The surface that this nanobody covered on its target, a bacterial thioesterase domain-containing protein, consisted of a methionine on a strand and several neighboring stretches of loop.

Target sequence: MNEYIHKVKYYECDRMGITHHSNYIRIMEEARVDMLDRLGYGFEKMEAEGVVSPVMEVKCQYRKPTTFQDEIRVEIHLKAVSVFKFTYGYIGRKGDDIVFTGESTHCLTENGRPLKLRERYPKLFVTD

Starting nanobody: EVQLVESGGGLVQAGGSLRLSCVASGIGANLDFMAWYRQPPGNERDWVATIILDDLFYADSVKGRFTVSRDNAKNTLYLQMNSLEPEDTATYYCWDMRTEIWGQGTLVTVSS

Structure prediction before any mutation:
Amino acid sequence: MNEYIHKVKYYECDRMGITHHSNYIRIMEEARVDMLDRLGYGFEKMEAEGVVSPVMEVKCQYRKPTTFQDEIRVEIHLKAVSVFKFTYGYIGRKGDDIVFTGESTHCLTENGRPLKLRERYPKLFVTD
Amino acid sequence: EVQLVESGGGLVQAGGSLRLSCVASGIGANLDFMAWYRQPPGNERDWVATIILDDLFYADSVKGRFTVSRDNAKNTLYLQMNSLEPEDTATYYCWDMRTEIWGQGTLVTVSS
């Protein structure tokens, strides 16, 4: 299951008590890290192998505001794959309401050498 | 459509130098995520170097001899090749990681 739960923290809110828009990008990162950890592809293991996944682009649409103590349930899925480039999609919900959607596009490198995602991290392609 | 055109290849003596250029053009072209590859005669393409934003990476076989740079005003990526060896003989390609577009290649021949 590619779902991450984020509880909005007091410091994430702006003066009006609404989650600052920049924190949704961090929430997407948290969901991504959580998914990779669950697959055995955590950052510690990646770093030991010299593997990094640079972020090439992030998109976020803000659909409804959230505030302190709201629980945002974030679904993450692999949306598109080419040979060396891949895009994750994100849907964040509070209850039944979509509060944000997003995408992040990445490549994968080992000490700067571009890698193919399907060959190196096949478990990303075997999900329910 | 992004297009990549390499130039600067040629015949050079061992120990010599060449600078390759890769000019990127078309809507959306930029040099933020680029790589150099080479294909020796009769062999597969080998990774040479990568530039990701401001970070540079080199294959072990070229470290200390090859340098990547770019001129964003000219939308041009460079590969400075020094202390060339016959083993560096190959067709050199630039590659845009964002679009996965390859250039047509430029031939470098290093004679002994």
């Amino acid at each position: 299951m590619n779902e991450y739960i984020h509880k909005v923290k007091y410091y994430e809110c702006d003066r009006m008590g609404i989650t600052h828009h920049s924190n949704y990008i961090r929430i997407m990162e948290e969901a991504r890290v959580d998914m990779l950890d669950r697959l055995g592809y955590g950052f510690e293991k990646m770093e030991a192998e010299g593997v990094v996944s640079p972020v090439m682009e992030v998109k976020c649409q803000y659909r409804k505001p959230t505030t302190f103590q709201d629980e945002i349930r974030v679904e993450i899925h692999l949306k598109a794959v080419s040979v060396f480039k891949f895009t994750y999609g994100y849907i964040g919900r509070k209850g039944d309401d979509i509060v944000f959607t997003g995408e992040s596009t990445h490549c994968l490198t080992e000490n700067g050498r571009p890698l193919k995602l399907r060959e190196r991290y096949p478990k990303l392609f075997v999900t329910d | 459509e992004v297009q990549l055109v390499e130039s600067g290849g040629g015949l050079v003596q061992a120990g010599g130098s060449l600078r390759l250029s890769c000019v990127a053009s078309g809507i959306g072209a930029n040099l933020d995520f680029m790589a150099w590859y080479r294909q020796p005669p009769g062999n597969e393409r080998d990774w040479v170097a990568t530039i990701i934003l401001d970070d540079l990476f080199y294959a072990d076989s070229v470290k200390g001899r090859f340098t990547v740079s770019r001129d964003n005003a000219k939308n041009t990526l460079y590969l400075q090749m020094n202390s060339l060896e016959p083993e560096d003989t190959a067709t050199y390609y630039c590659w845009d990681m964002r679009t996965e577009i390859w250039g047509q290649g430029t031939l470098v021949t290093v004679s002994s």

Every structure and every effect on binding described here was predicted by computation, not measured. Residues are numbered sequentially along each chain, without an antibody numbering scheme. Each variant was made from the best design so far and compared with it.

The first variant changed the binder's F to L at position 33, in CDR1, and F to K at position 57, in CDR2. F33 had rested against target M56, and F57 against target N111 and G112. The pair came out behind in the prediction. Both new side chains kept those partners, and binder D46 gained a salt bridge to target R113, so the contacts alone did not explain the loss.

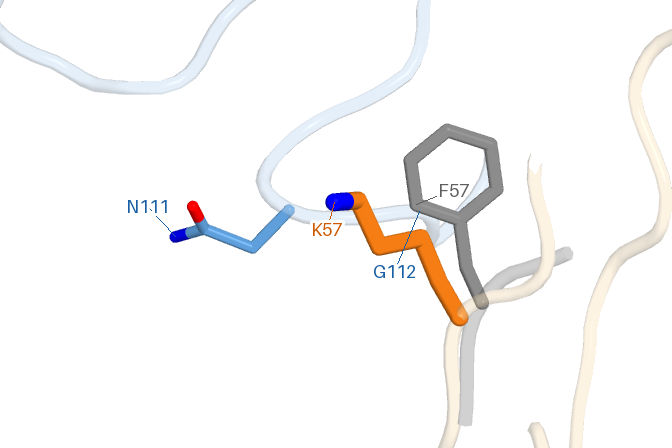
F to K at position 57 is shown beside target N111 and G112, with the old side chain gray, the new one orange and target residues blue. Throughout, dashed lines are the polar contacts of just the one model drawn; a bond that most other predictions lack is treated as absent in the text.

The second variant combined F to A at position 57 with E to I at position 100, in CDR3. F57 had covered target N111 and G112, while E100 had touched target F84 and hydrogen-bonded to S82 and the backbone of F84 and K85. The modelled interface deteriorated sharply. A57 reached only G112, and I100 merely grazed its loop. An isoleucine side chain cannot form hydrogen bonds, which probably contributed.

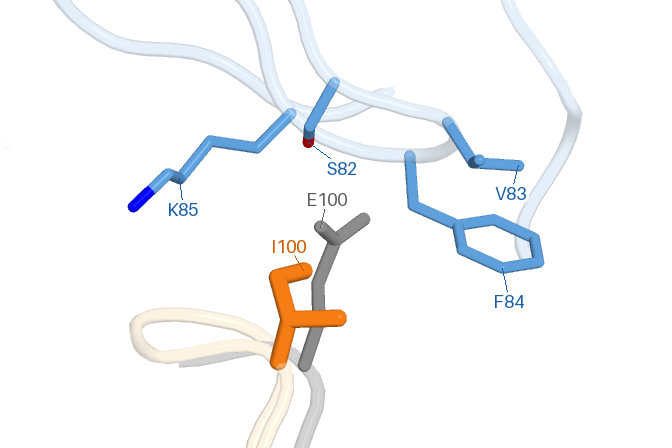
E to I at position 100 is shown with target S82, V83, F84 and K85.

Next came D to G at position 54 and F to S at position 57, both in CDR2. Unlike F57, with its contacts to target N111 and G112, D54 had no stable partner. The combination was predicted to be advantageous and became the best design so far. G54 also lacked a partner, S57 touched G112, and the salt bridge from binder D46 to target R113 appeared. That bridge had also formed in the unsuccessful first variant, so a change in loop charge or flexibility may have mattered as well.

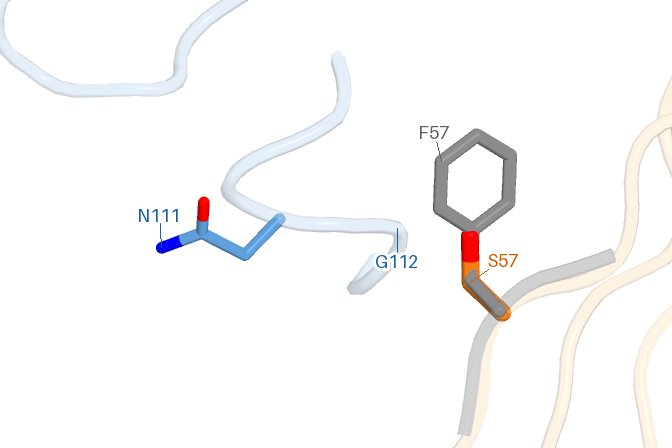
F to S at position 57 appears beside target N111 and G112.

On this background, S to N at position 57 was paired with R to Y at position 98, in CDR3. S57 had touched target G112, and the backbone of R98 had hydrogen-bonded to target K85. The substitutions were predicted to be tolerated, with no real gain, and were not kept. Both contacts persisted, and Y98 also lay against target M56 and E57, hydrogen-bonding to the latter. Extra contacts did not necessarily make a better design.

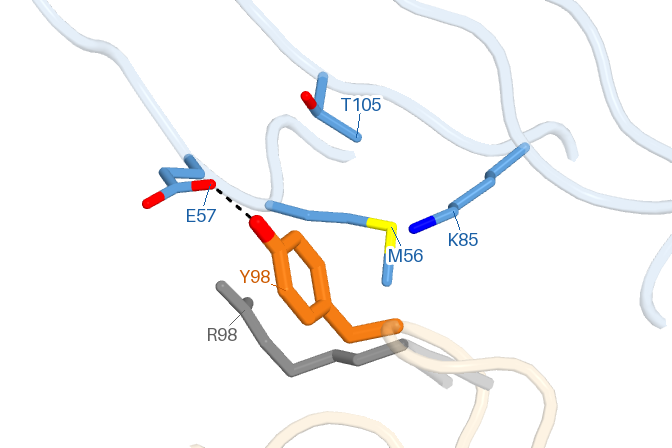
R to Y at position 98 is drawn with target M56, E57, K85 and T105.

A single substitution, E to H at position 100, replaced the carboxylate that hydrogen-bonded to target S82 and the F84 backbone. It was computed to be strongly unfavorable. Histidine kept the S82 bond and lay against S82, F84 and K85, but lost the backbone bond. Backbone NH groups are good partners for a carboxylate, and a largely neutral ring was probably a poor replacement.

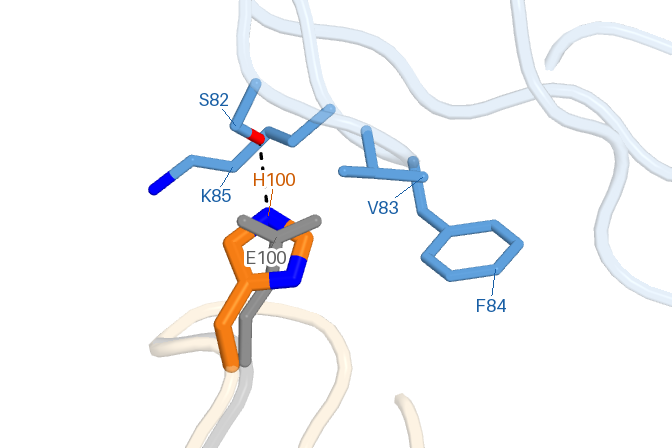
E to H at position 100 is shown against target S82 through K85.

Another variant introduced M to W at position 97 and E to S at position 100. In CDR3, M97 had nestled against target C107 and P114, while E100 held S82 and the F84 backbone. This design came out behind in the prediction. W97 added contacts with target M56, F84 and T109, including a backbone hydrogen bond to F84, and binder F33 reached C107. S100, however, made no lasting contact, and its short reach may have outweighed anything the tryptophan offered.

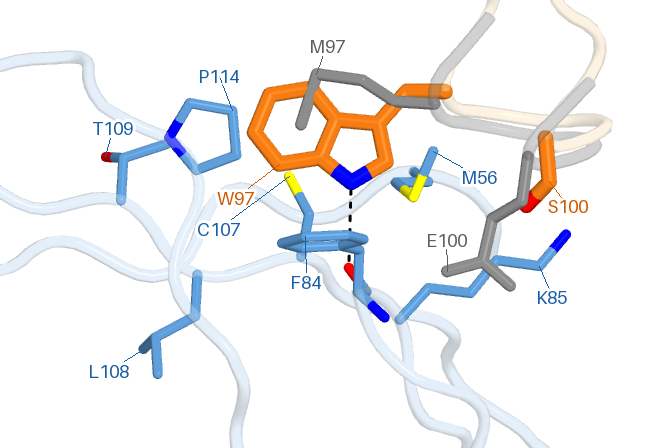
M to W at position 97 and E to S at position 100 appear with target residues including M56, F84, C107 and P114.

The substitution E to L at position 100 put a hydrophobic side chain in place of the one bonded to target S82 and F84. The modelled interface deteriorated. Leucine only brushed S82 and K85, suggesting that similar bulk could not stand in for hydrogen bonding.

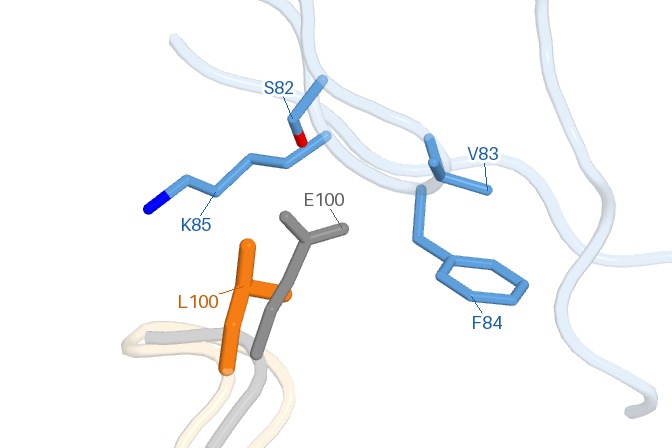
E to L at position 100 is drawn beside target S82 through K85.

T to K at position 50, in CDR2, was then combined with E to M at position 100. T50 had hydrogen-bonded to the backbone of target G112, and E100 to S82 and F84. The pair was predicted to be severely damaging. The nanobody could not be placed reliably on the target, so no new contacts could be assigned. Disturbing polar anchors on two separate loops was a plausible cause.

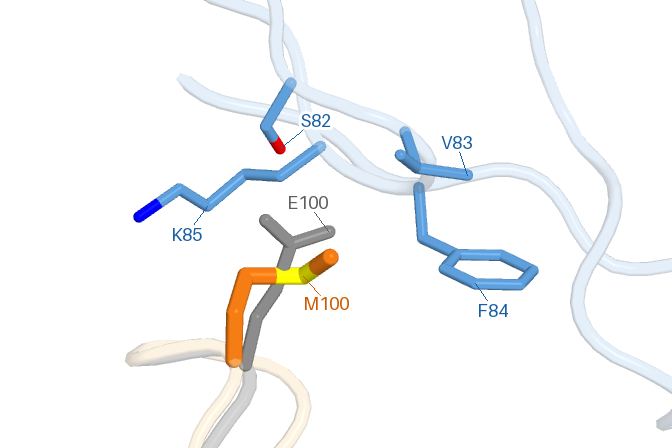
E to M at position 100 is shown near target S82 through K85, with the variant superimposed on the earlier design's pose.

The next variant carried T to R at position 50 and I to V at position 52. T50 had bonded to the target's G112 backbone, and its CDR2 neighbor I52 had leaned on target P54. It came out far behind in the prediction. Both interactions survived, but binder S57 lost its contact with G112. The long arginine may have crowded this loop, although the smaller valine could also have contributed.

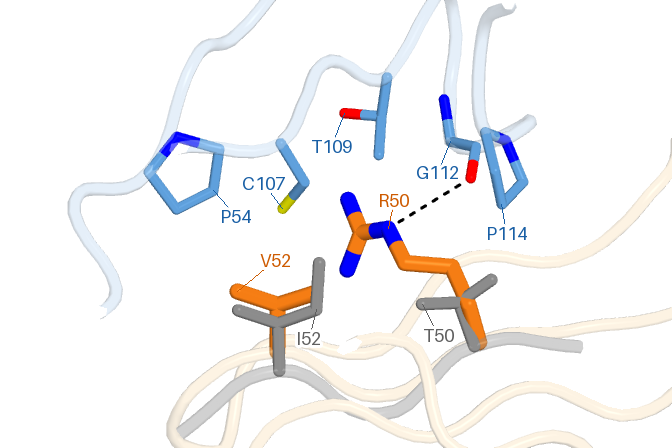
T to R at position 50 and I to V at position 52 appear with target P54, C107, T109, G112 and P114.

F to M at position 33 and I to L at position 52 altered the residues lying against target M56 and P54, respectively. The result was computed to be unfavorable. Both new side chains settled on P54. Binder E100 gained a bond to the target's K85 backbone, but the D46 salt bridge disappeared and binder M97 left target P114. Hydrophobic character alone apparently did not preserve the fit.

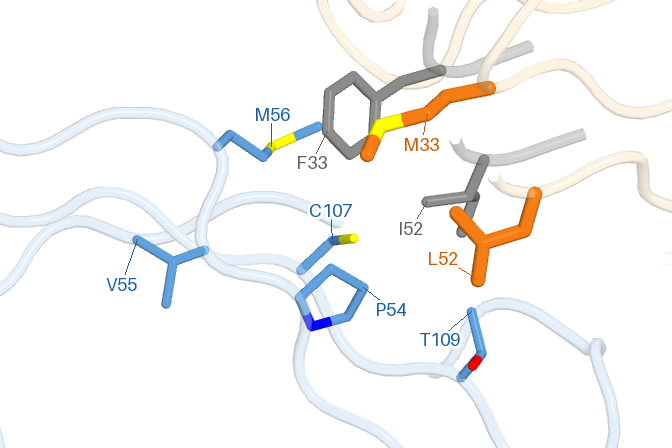
F to M at position 33 and I to L at position 52 are drawn with target P54, V55, M56, C107 and T109.

D to A at position 55 and L to V at position 56 changed two CDR2 residues that had no persistent target contact. The modelled interface improved, and both substitutions were carried forward. Neither new residue engaged the target, although binder E100 now lay against target K85. The benefit was presumably indirect, perhaps through loop shape or the removal of another negative charge.

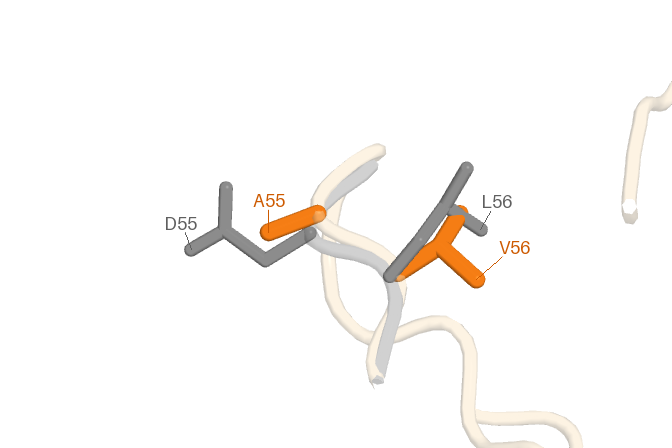
D to A at position 55 and L to V at position 56 are shown with no target residue near enough to draw.

F to S at position 33 was next joined by R to K at position 98. Both old residues had touched target M56, and the R98 backbone had bonded to target K85. The prediction put this variant far behind. K98 kept the backbone bond but left M56, which S33 scarcely reached. Uncovering the methionine probably cost more than binder E100 recovered through added contacts with F84 and K85.

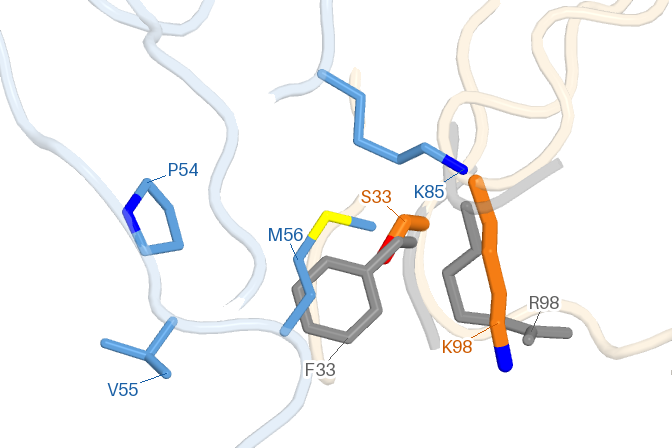
R to K at position 98 and F to S at position 33 appear beside target P54, V55, M56 and K85.

Made alone, F to M at position 33 exchanged the ring on target M56 for a flexible chain. It was predicted to be damaging. M33 still touched M56, and binder R98 gained a hydrogen bond to that residue's backbone. A flat, rigid ring may simply have suited the target methionine better, since aromatic rings interact favorably with sulfur.

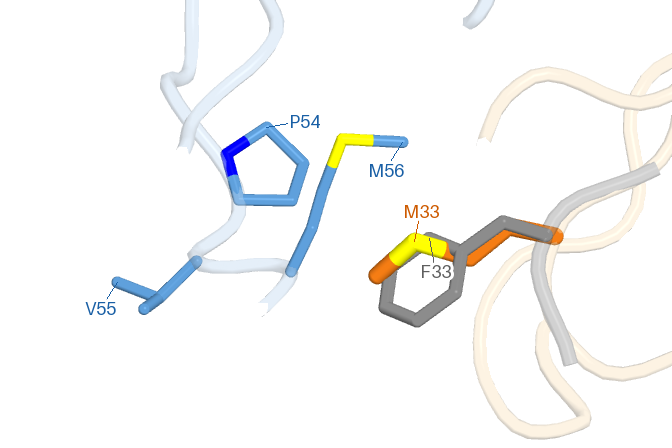
F to M at position 33 is shown with target P54, V55 and M56.

Back in CDR2, V to P at position 56 accompanied S to F at position 57. V56 had no regular partner, and S57 touched target G112. The prediction was essentially unchanged, and the best design so far was retained. P56 made no stable contact, while the restored phenylalanine covered both N111 and G112, suggesting that a ring was dispensable there.

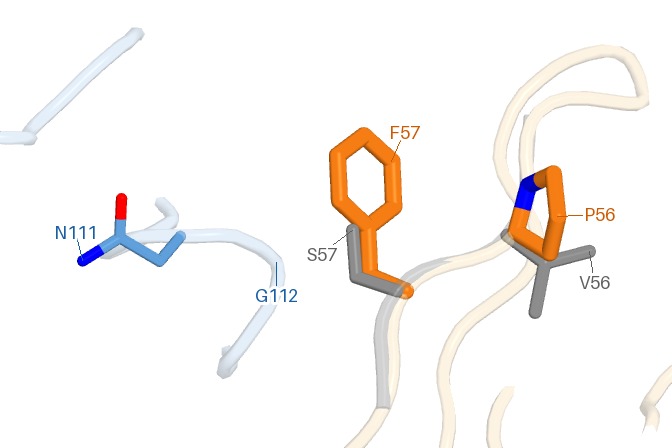
S to F at position 57 and V to P at position 56 are drawn near target N111 and G112.

R to E at position 98 reversed the charge of a residue that lay on target M56 and bonded through its backbone to K85. The change was computed to be unfavorable. E98 kept both interactions, while binder E100 shifted its packing from target K85 to F84 and gained backbone bonds to V83 and K85. The contacts gave no clear explanation, though repulsion from nearby target E57 was possible.

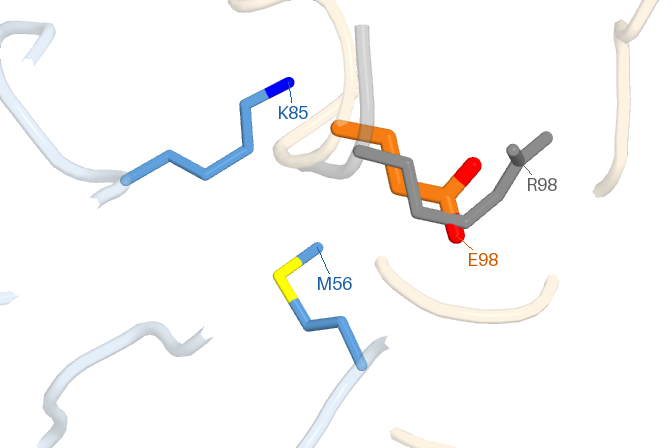
R to E at position 98 appears with target M56 and K85.

W to L at position 95 shrank a CDR3 side chain that had pressed against target F84 and P114. This variant came out ahead in the prediction and became the best design so far. L95 touched only F84. Binder E100 traded its packing against K85 for V83 and F84 and gained a hydrogen bond to the V83 backbone. The smaller residue may have let CDR3 settle more closely onto this loop.

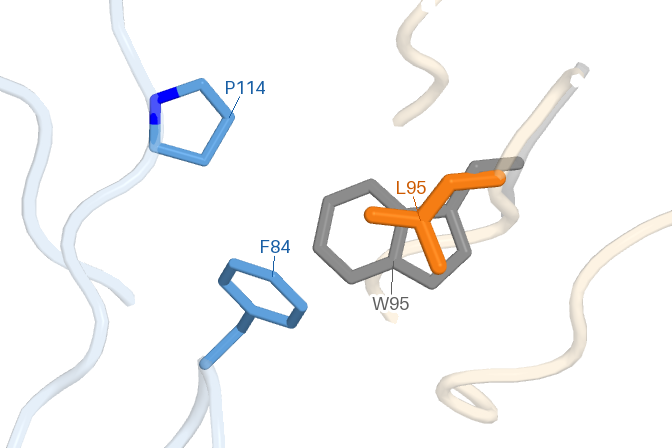
W to L at position 95 is shown beside target F84 and P114.

The reversal, L to W at position 95, was then coupled with M to E at position 97. L95 had contacted target F84, and M97 target C107 and P114. The modelled interface deteriorated greatly. W95 regained P114, E97 lay against M56 and C107, and binder F33 reached C107, but binder E100 and W102 lost their packing on V83 and F84, respectively. Placing a charge among nonpolar residues probably compounded the cost of restoring tryptophan.

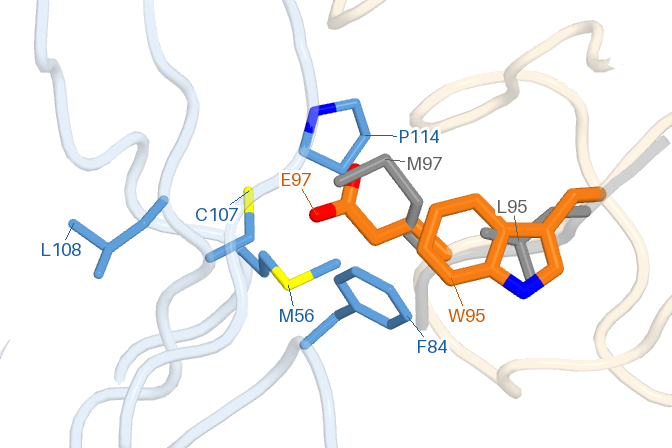
M to E at position 97 and L to W at position 95 appear with target M56, F84, C107, L108 and P114.

Another variant joined F to S at position 33 with E to D at position 100. F33 had rested on target M56, while E100 had bonded to S82 and the backbone of V83, F84 and K85. The combination was predicted to be damaging. S33 hardly met M56, and the shorter aspartate kept most of the hydrogen bonds but lost the one to K85, along with some packing. Either shortfall could have been responsible.

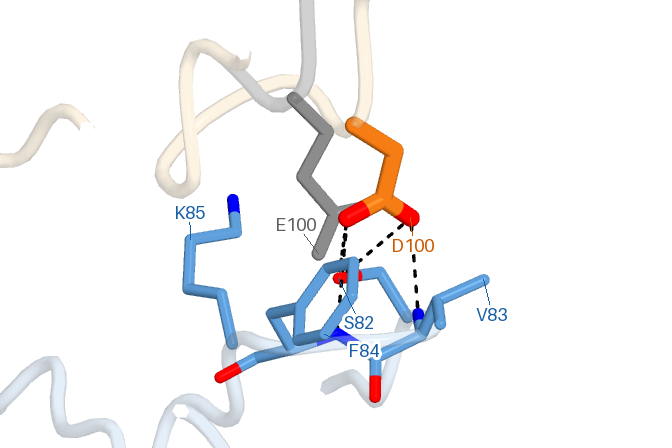
E to D at position 100 is drawn with target S82 through K85.

F to L at position 33, now on its own, replaced the ring against target M56 with a branched aliphatic group. It was computed to be strongly unfavorable. L33 still reached M56, but binder W102 lost contact with target F84. As with methionine, a nonpolar replacement seemed unable to reproduce the ring's fit.

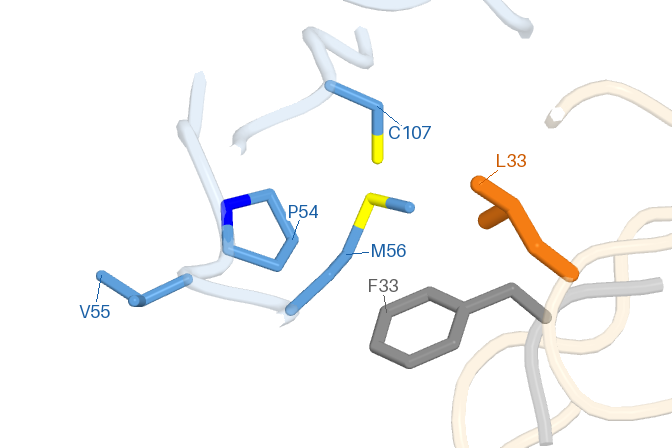
F to L at position 33 is shown with target P54, V55, M56 and C107.

The best design overall carried D to G at position 54, D to A at position 55, L to V at position 56, F to S at position 57 and W to L at position 95. It came out far ahead of the starting nanobody in the prediction, with a confidently modelled interface.

Final nanobody: EVQLVESGGGLVQAGGSLRLSCVASGIGANLDFMAWYRQPPGNERDWVATIILGAVSYADSVKGRFTVSRDNAKNTLYLQMNSLEPEDTATYYCLDMRTEIWGQGTLVTVSS

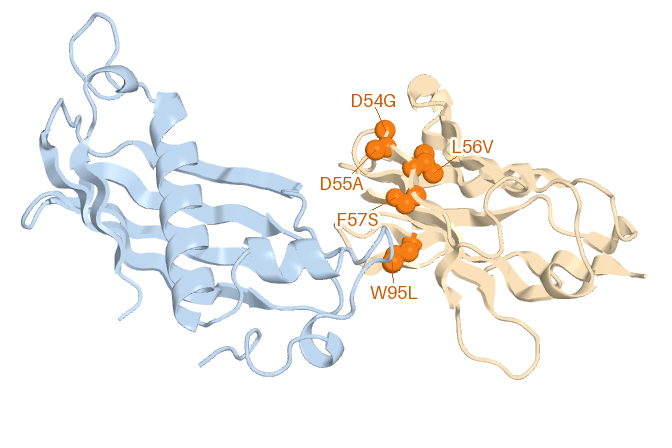
The whole final complex is shown with the target pale blue, the binder pale orange and the side chains that differ from the start as orange spheres.

Against this target, the predictions most clearly favored a binder with glutamate at position 100, hydrogen-bonding to the target loop from S82 to K85, and phenylalanine at position 33, covering target M56. They preferred leucine to tryptophan at position 95, beside target F84. The favored design also kept M97 on target C107 and P114, T50 on the G112 backbone and I52 on P54, although these were changed only in pairs. The binder's framework residues Y37, W47 and W102 supplied aromatic packing and were never varied.

Binder positions 54 to 57 did well with small, uncharged residues, and position 98 accepted arginine or, in a paired change, tyrosine. The predictions disfavored losing the ring at position 33, losing the carboxylate at position 100 and placing glutamate at position 98. Less certainly, they also argued against a long, positive side chain at position 50 and a negative one at position 97.